# Refining an antibody Fv against NsrR

NsrR is a bacterial helix-turn-helix transcriptional regulator that senses nitric oxide. The site in question is a polar patch of helices and loops, rich in aspartates.

Target sequence: MHLTSYTDYALRTLIYLGTQKNDNTLARIKEISEIYKVSTNHMSKVVYELGQIGLISTVRGKNGGIKLAKDPADINIGAVVRKTENLHIVECFDKENNMCIISPACNLKFTLNKALQAYLSVLDQYTLADVISNSDELLDIFRSHDRQV

Starting heavy and light variable domains: VH: DVQLQESGPSLVKPSQTLSLTCSVTGDSVSDNFWSWIRKFPGNRLEYMGYVHPDGRTFYNPSLKSRISITRDTSKNQYYLDLNSVTTEDTATYYCANRALDYWGQGTLVTVSA VL: DIVLTQSPATLSVTPGNSVSLSCRASQSSTDNLHWYQQKSHESPRLLIKYVSVLNSGIPSRFSGSGSGTDFTLSINSVETEDFGMYFCQQTHKDLYTFGGGTKLEIK

Predicted starting complex, target first:
């Protein structure tokens, strides 16, 4: 199972911002794009969507940038994934586009839904604070990548 | 698939330590966050704290000096110790995961002379 | 600490009617507000998470809404199995707090 590119870079952006403990320091999209080696256009879309779901704040202007809108301990990973990911893992779960001919009798649909709920239940145990609990090590990694440019 | 079961004494005398065990099946006690919650007479619920997969703990500040949550990975159990109890600690005690979507059945502990 | 105030304390309803239960937070919170049901002699059961996300296995007659400081649990067409206690709960920086509960009883 692979996360979408959007969910992957959404989580990575949140991790990067969560390690920035100085509230006076704003991150810029270009900075994050360079660290994760992703296009500025792609990262801009990720940042826009994260703002739409209320996880980051944007400060406009010359000294502007982005920061987390919530404390890392208040950002639940399961909640983020539910907002950023398409959770119809088989055609049978998609009522509007269901092309599965065995859907009414399909024990596979029940089993796969049970697996999806177990996956999300694990993520519901974790906050962004838990994911970044080794922030000194993460900061060293980010500083190393910044210098290699 | 995750099941939680509380065990321990139903009666504890004032000033003693209340000690409870939660037995976990369907998950490893070392792989998840595990909590204690209590419900007082009159339907007031109080979150007591949790243990992290790496062994760190969070305790409700109101209990911080009296509470200890520990675990034994070989028995797949975790524990509550609440020191210096009074009659105001009489409650039904529950074990649960951190997200509170799996709960034990609860055990009533009465603190009485 | 964030204080959660639930109202009413008791709500009497005839089965088949719809009800709404209120939870008010003492300060504007994140979307980390959840709803639980507890029937007599049972453990709490998670109904709604993150204000409006229905938990797995919960009937669709339950729904949640709200933002800021005001949150609502709605039960459309109450069934006899729905009677019991209802609690809201929130998390802020690992400190979990619960509302005082609303008792839903048969009219």
């Amino acid at each position: 199972m692979h996360l979408t590119s959007y969910t992957d870079y959404a989580l990575r952006t949140l991790i990067y911002l969560g390690t920035q403990k100085n509230d006076n320091t704003l991150a810029r999209i270009k900075e994050i794009s360079e660290i994760y080696k992703v296009s500025t256009n792609h990262m801009s879309k990720v940042v826009y969507e994260l703002g739409q779901i209320g996880l980051i704040s944007t400060v406009r202007g010359k000294n502007g940038g982005i920061k987390l809108a919530k404390d890392p301990a208040d950002i639940n990973i399961g909640a983020v994934v539910r907002k950023t990911e398409n959770l119809h893992i088989v055609e049978c779960f998609d009522k509007e586009n269901n092309m599965c001919i065995i859907s009414p009798a399909c024990n596979l649909k029940f089993t796969l839904n049970k697996a999806l709920q177990a996956y999300l239940s694990v993520l519901d145990q974790y906050t962004l604070a838990d994911v970044i609990s080794n922030s000194d090590e993460l900061l060293d990694i980010f500083r190393s990548h910044d210098r290699q440019v | 698939d995750v099941q939680l079961q509380e065990s321990g004494p139903s009666l504890v005398k004032p000033s003693q330590t209340l000690s409870l065990t939660c037995s976990v099946t369907g998950d490893s006690v070392s792989d998840n966050f595990w909590s204690w919650i209590r419900k007082f007479p009159g339907n007031r619920l109080e979150y007591m704290g949790y243990v992290h997969p790496d062994g760190r703990t969070f305790y409700n500040p109101s209990l911080k000096s009296r509470i200890s949550i520990t675990r034994d990975t070989s028995k797949n159990q975790y524990y509550l110790d609440l020191n210096s109890v009074t009659t105001e600690d009489t409650a039904t005690y529950y074990c649960a995961n951190r997200a509170l979507d799996y709960w034990g059945q609860g055990t009533l502990v009465t603190v009485s002379a | 600490d964030i204080v959660l105030t639930q109202s009413p304390a008791t709500l009497s309803v005839t089965p088949g009617n719809s009800v709404s239960l209120s939870c008010r937070a003492s300060q504007s919170s994140t979307d980390n507000l959840h709803w639980y049901q507890q029937k007599s002699h049972e453990s709490p059961r998670l109904l709604i998470k993150y204000v409006s996300v229905l938990n797995s296995g919960i009937p669709s007659r339950f729904s949640g809404s709200g933002s800021g400081t005001d949150f609502t649990l709605s039960i459309n067409s109450v069934e006899t199995e729905d009677f019991g206690m209802y609690f809201c709960q929130q998390t802020h920086k690992d400190l979990y707090t619960f509302g005082g509960g609303t008792k839903l009883e048969i009219k």

Numbering runs sequentially along each chain, without an antibody scheme. All structures and outcomes here are computed predictions, and real binding may differ.

At the outset, the heavy chain gathers around target Gln125 and Asp130. The light chain covers the target from Lys70 to Lys83, and both chains reach target Asp124. Each variant is compared with the working design, the best so far.

## 1. Heavy 98 and 101

Proline in place of heavy Arg98, with asparagine in place of heavy Asp101, is computed to be strongly unfavorable. In CDR-H3, the arginine forms a salt bridge with target Asp130 and backbone hydrogen bonds with target Gln125, while the aspartate bonds to target Ser121. The variant cannot be placed reliably. Proline lacks both the charge and a backbone NH, a plausible cause, though either substitution could contribute.

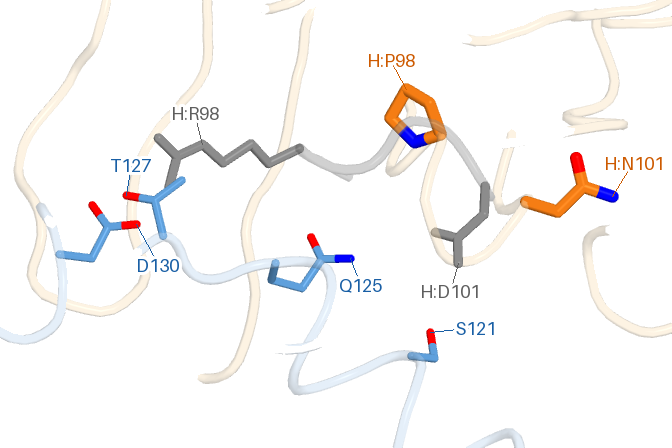
Heavy Pro98 and Asn101 are overlaid on the earlier pose near target Ser121, Gln125 and Asp130, with old side chains gray, new ones orange and target residues blue. In every panel, a dashed line is a polar contact in that particular model; the description keeps to bonds found in a majority of the models.

## 2. Heavy 32, light 50 and 56

This variant has phenylalanine in place of heavy Asn32, valine in place of light Tyr50 and alanine in place of light Ser56, and is computed to be very unfavorable. The asparagine originally rests against target Gln125 and the serine against target Gln117. The CDR-L2 tyrosine covers target Asn76 and Ala79 and hydrogen-bonds to target Asn76 and Asp124. No convincing complex emerges, perhaps partly because valine cannot fill the ring's space.

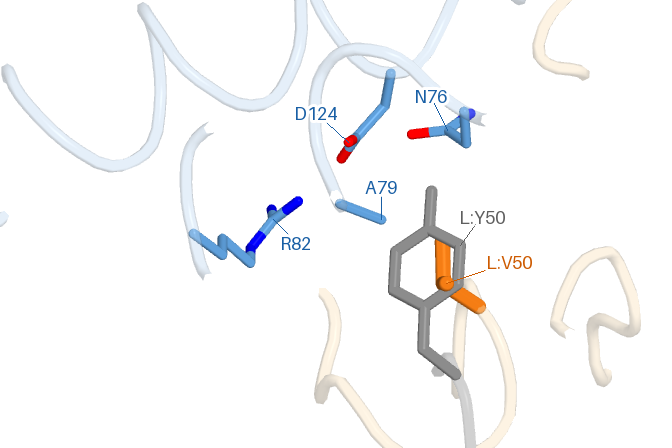
Valine in place of light Tyr50 is shown with target Asn76, Ala79, Arg82 and Asp124.

## 3. Heavy 32, light 50 and 92

Together, glycine in place of heavy Asn32, leucine in place of light Tyr50 and tyrosine in place of light His92 are computed to be markedly unfavorable. They alter the packing on target Gln125, the ring over target Ala79 and a CDR-L3 hydrogen bond to target Asp74. With the new arrangement uncertain, these effects cannot be separated.

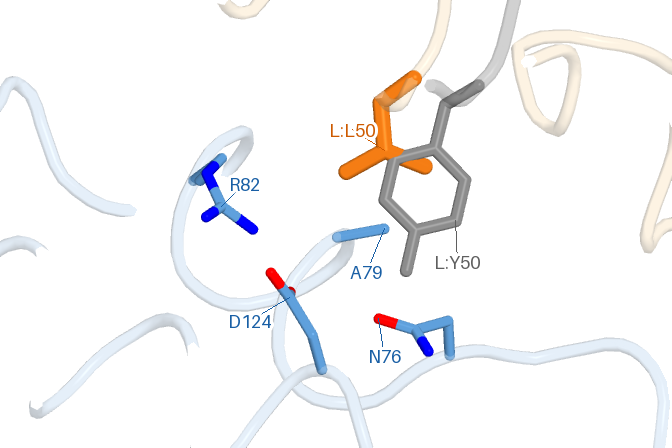
Leucine in place of light Tyr50 appears beside target Asn76, Ala79, Arg82 and Asp124.

## 4. Heavy 52 and light 91

With valine in place of both heavy His52 and light Thr91, the result is computed to be highly unfavorable. The histidine only grazes target Asp130, and the threonine target Asp74. Such faint contacts do not explain why the variant has no dependable pose.

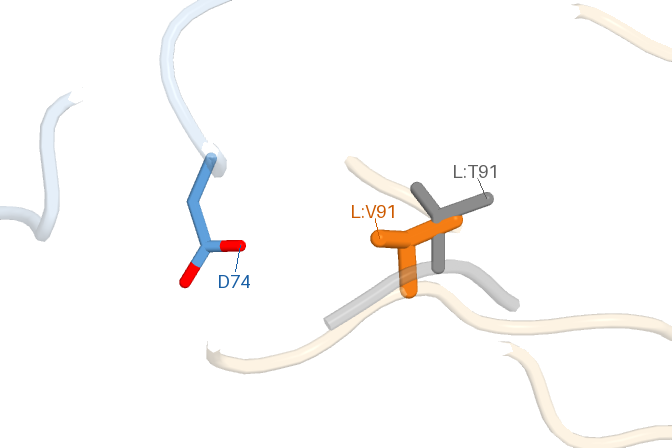
Valine in place of light Thr91 is drawn with target Asp74.

## 5. Light 50

Phenylalanine in place of light Tyr50 is computed to be favorable. The hydrogen bonds to target Asn76 and Asp124 disappear, but the ring lies against both residues and target Ala79. Presumably the packing is what matters, and the hydroxyl's bonds do not repay the cost of removing it from water. This becomes the working design.

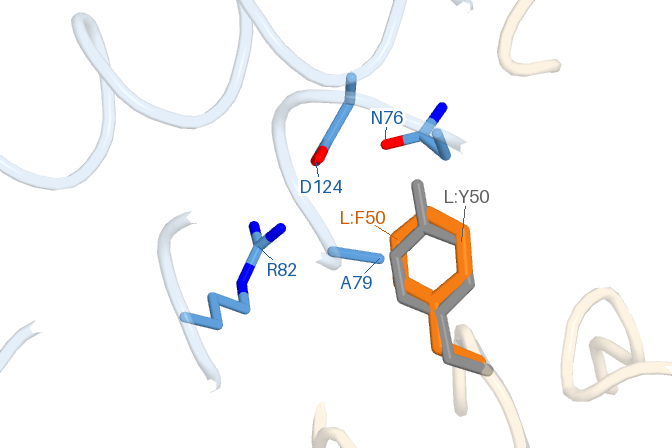
Phenylalanine in place of light Tyr50 sits among target Asn76, Ala79, Arg82 and Asp124.

## 6. Heavy 98 and light 30

Pairing lysine in place of heavy Arg98 with asparagine in place of light Thr30 is computed to be favorable. Lysine preserves the bonds to target Gln125 and Asp130. In CDR-L1, asparagine keeps the contact with target Lys70 and adds a hydrogen bond to target Asp74, a natural partner for its amide.

Elsewhere, heavy Arg56 and Asn97 gain hydrogen bonds to target Ser133 and Gln125, respectively, while light Asp31 loses its salt bridge to target Lys83. Both substitutions are carried forward.

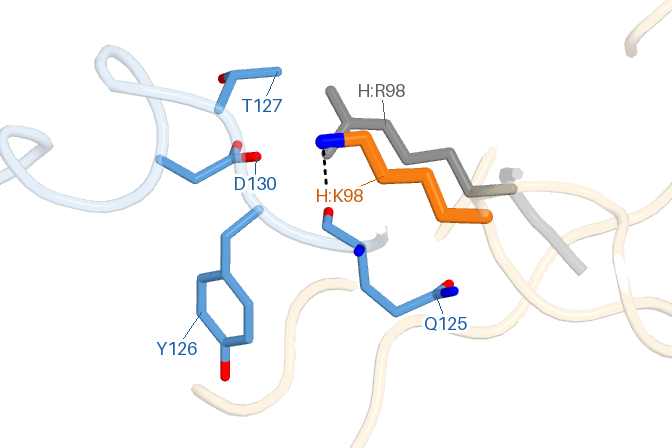
Lysine in place of heavy Arg98 is shown with target Gln125, Tyr126, Thr127 and Asp130.

## 7. Heavy 52 and 102, light 31

Lysine in place of heavy His52, asparagine in place of heavy Tyr102 and glutamate in place of light Asp31 are jointly computed to be favorable. The heavy positions give up marginal contacts with target Asp130 and Ser121. Glutamate restores the salt bridge to target Lys83, probably through its longer reach.

Light Asn30 also gains a backbone hydrogen bond to target Lys70, and light Asp94 no longer sits near the like-charged target Asp130, although the recent bonds from heavy Arg56 and Asn97 disappear. No single substitution can take the credit, and all three enter the working design.

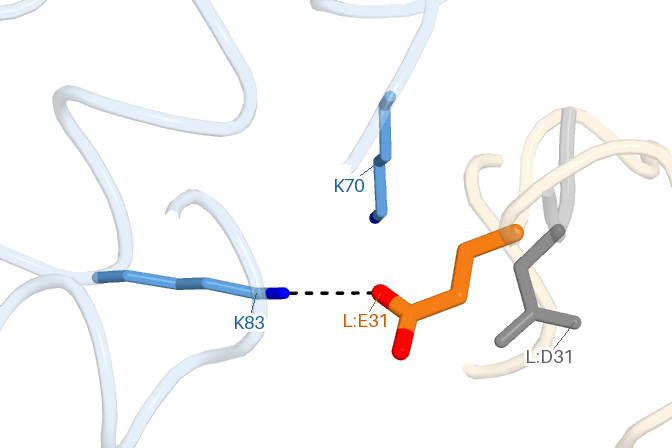
Glutamate in place of light Asp31 appears with target Lys70 and Lys83.

## 8. Heavy 50 and light 92

Putting arginine in place of both heavy Tyr50 and light His92 is computed to be strongly unfavorable. Heavy position 50 loses its glancing contact with target Asp130. Light Arg92 turns the hydrogen bond with target Asp74 into a salt bridge, but neighboring light Lys93 loses its packing on target Asp71 and its backbone bond to target Asp74. Light Asn30 loses its bond to target Lys70 too. A new salt bridge need not mean a better interface.

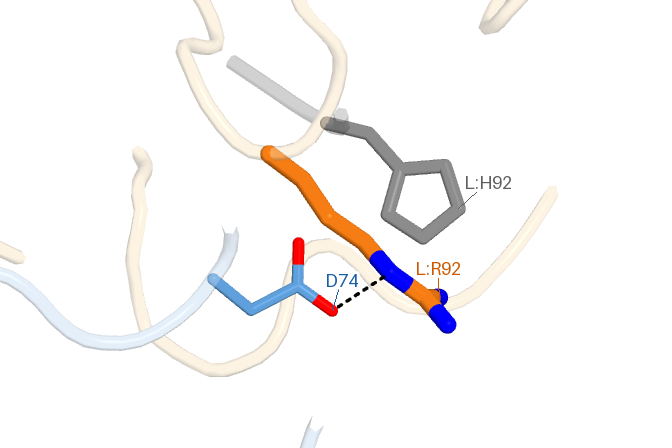
Arginine in place of light His92 is drawn beside target Asp74.

## 9. Heavy 33, light 32 and 94

A variant with histidine in place of both heavy Phe33 and light Asn32, plus phenylalanine in place of light Asp94, is computed to be very unfavorable. In the working design, heavy Phe33 of CDR-H1 lies across target Gln125, Tyr126 and Asp130. Light Asn32 bonds to the backbone of target Asp74, and light Asp94 brushes target Ala73. Histidine may suit neither of the first two roles, but there is no trustworthy pose to check.

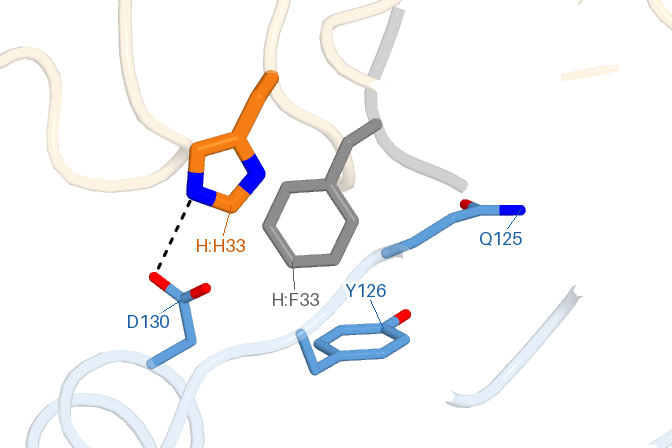
Histidine in place of heavy Phe33 is shown with target Gln125, Tyr126 and Asp130.

## 10. Light 91

On its own, valine in place of light Thr91 is computed to be neutral, and it is not kept. Both of these similarly shaped side chains only skim target Asp74. That casts suspicion on heavy Val52 in variant 4, although the background has since changed.

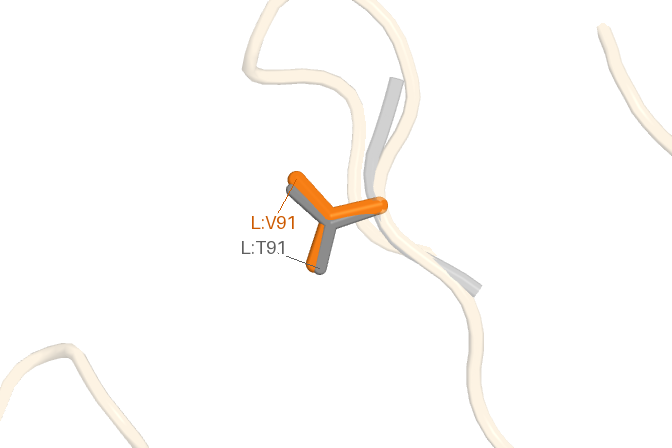
Valine in place of light Thr91 is shown with no target residue near enough to draw.

## 11. Heavy 98

Restoring arginine in place of heavy Lys98 makes essentially no computed difference. Either cation bridges to target Asp130 and keeps the backbone bonds with target Gln125, and lysine stays. By inference, the gain in variant 6 owes more to light Asn30.

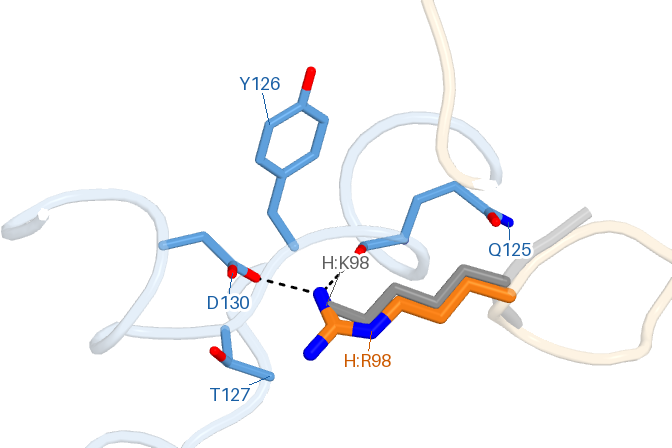
Arginine in place of heavy Lys98 appears with target Gln125, Tyr126, Thr127 and Asp130.

## 12. Heavy 33, light 31 and 92

Asparagine in place of heavy Phe33, tryptophan in place of light Glu31 and leucine in place of light His92 are computed to be severely unfavorable as a set. They remove the ring against target Tyr126, the charge facing target Lys83 and a hydrogen-bond partner for target Asp74. Any of these losses could explain why no reliable complex is predicted.

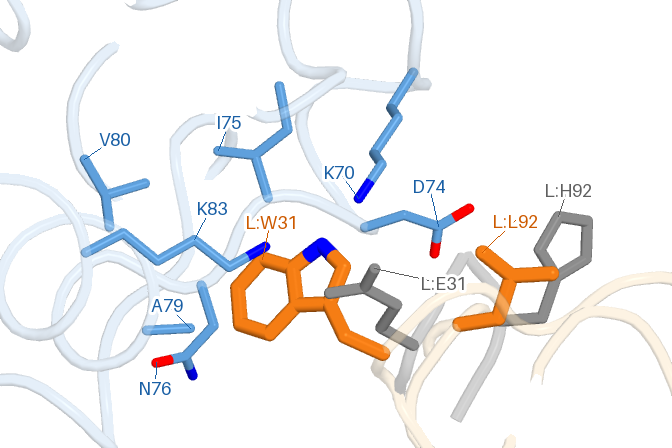
Light Trp31 and Leu92 are overlaid on the earlier pose, with target residues including Lys70, Asp74 and Lys83.

## 13. Light 91 and 92

When valine in place of light Thr91 accompanies arginine in place of light His92, the effect is computed to be about neutral, and the working design stands. The histidine's hydrogen bond is gone, and both new residues merely brush target Asp74, so that bond looks dispensable. Heavy Arg50 becomes the likelier problem in variant 8, alone or in combination.

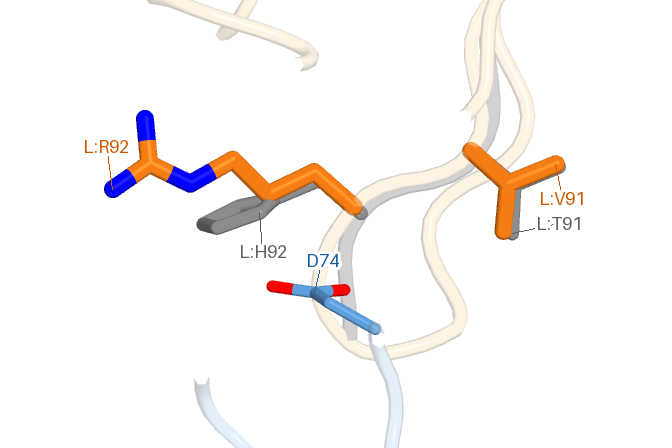
Light Val91 and Arg92 are drawn with target Asp74.

## 14. Heavy 33 and light 31

Tyrosine in place of heavy Phe33, alongside asparagine in place of light Glu31, is computed to be highly unfavorable. The added hydroxyl may fit poorly against target Gln125, Tyr126 and Asp130, and a neutral amide cannot form the salt bridge to target Lys83. The pose is too uncertain to tell which matters.

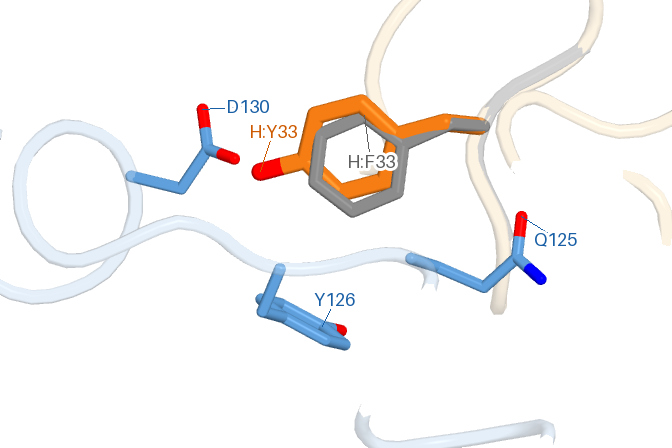
Tyrosine in place of heavy Phe33 is overlaid on the earlier pose beside target Gln125, Tyr126 and Asp130.

## 15. Heavy 99 and light 50

The combination of threonine in place of heavy Ala99 and proline in place of light Phe50 is computed to be strongly unfavorable. The alanine tucks against target Asp124 and bonds through its backbone to target Gln125, so a branched residue may crowd it. Proline removes the aromatic ring over target Asn76 and Ala79 and could distort CDR-L2. No credible placement is found, and neither substitution is kept.

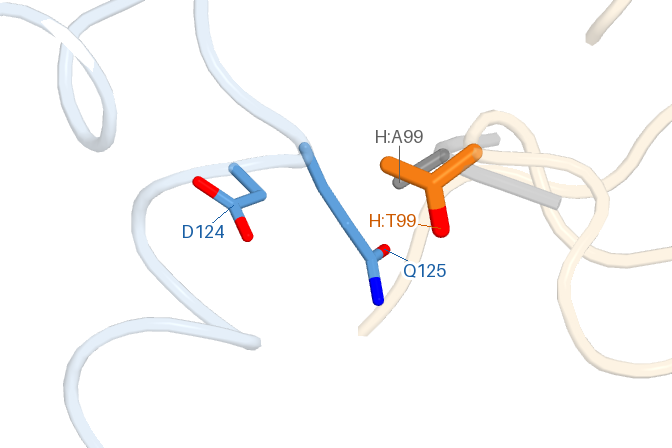
Threonine in place of heavy Ala99 is shown with target Asp124 and Gln125.

## What NsrR wants from a binder

The best design is variant 7, computed to be far more favorable than the start. It carries heavy Lys52, Lys98 and Asn102, and light Asn30, Glu31 and Phe50.

Its sequences: VH: DVQLQESGPSLVKPSQTLSLTCSVTGDSVSDNFWSWIRKFPGNRLEYMGYVKPDGRTFYNPSLKSRISITRDTSKNQYYLDLNSVTTEDTATYYCANKALDNWGQGTLVTVSA VL: DIVLTQSPATLSVTPGNSVSLSCRASQSSNENLHWYQQKSHESPRLLIKFVSVLNSGIPSRFSGSGSGTDFTLSINSVETEDFGMYFCQQTHKDLYTFGGGTKLEIK

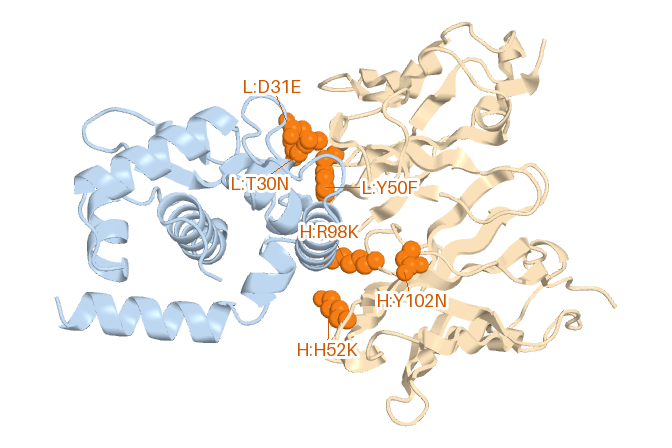
The whole final complex has the target in pale blue, the binder in pale orange and the side chains that differ from the start as orange spheres.

On the heavy chain, the predictions favor close packing around target Gln125: phenylalanine at 33, a small alanine at 99, and lysine or arginine at 98 to pair with target Asp130.

On the light chain, the clearest preference is phenylalanine over tyrosine at 50, covering target Asn76 and Ala79. The favored design also sets light Asn30 against target Lys70, light Glu31 against target Lys83 and light Lys49 against target Asp124, while light Asn32 and Lys93 hydrogen-bond to target Asp74. Light positions 91 and 92 tolerate valine and arginine without benefit.

The predictions argue against proline in the contacting loops, replacing heavy Phe33, removing the charge at light 31, non-aromatic residues at light 50, and arginine at heavy 50 or valine at heavy 52. Each of these cautions rests on combined substitutions, so none is established alone.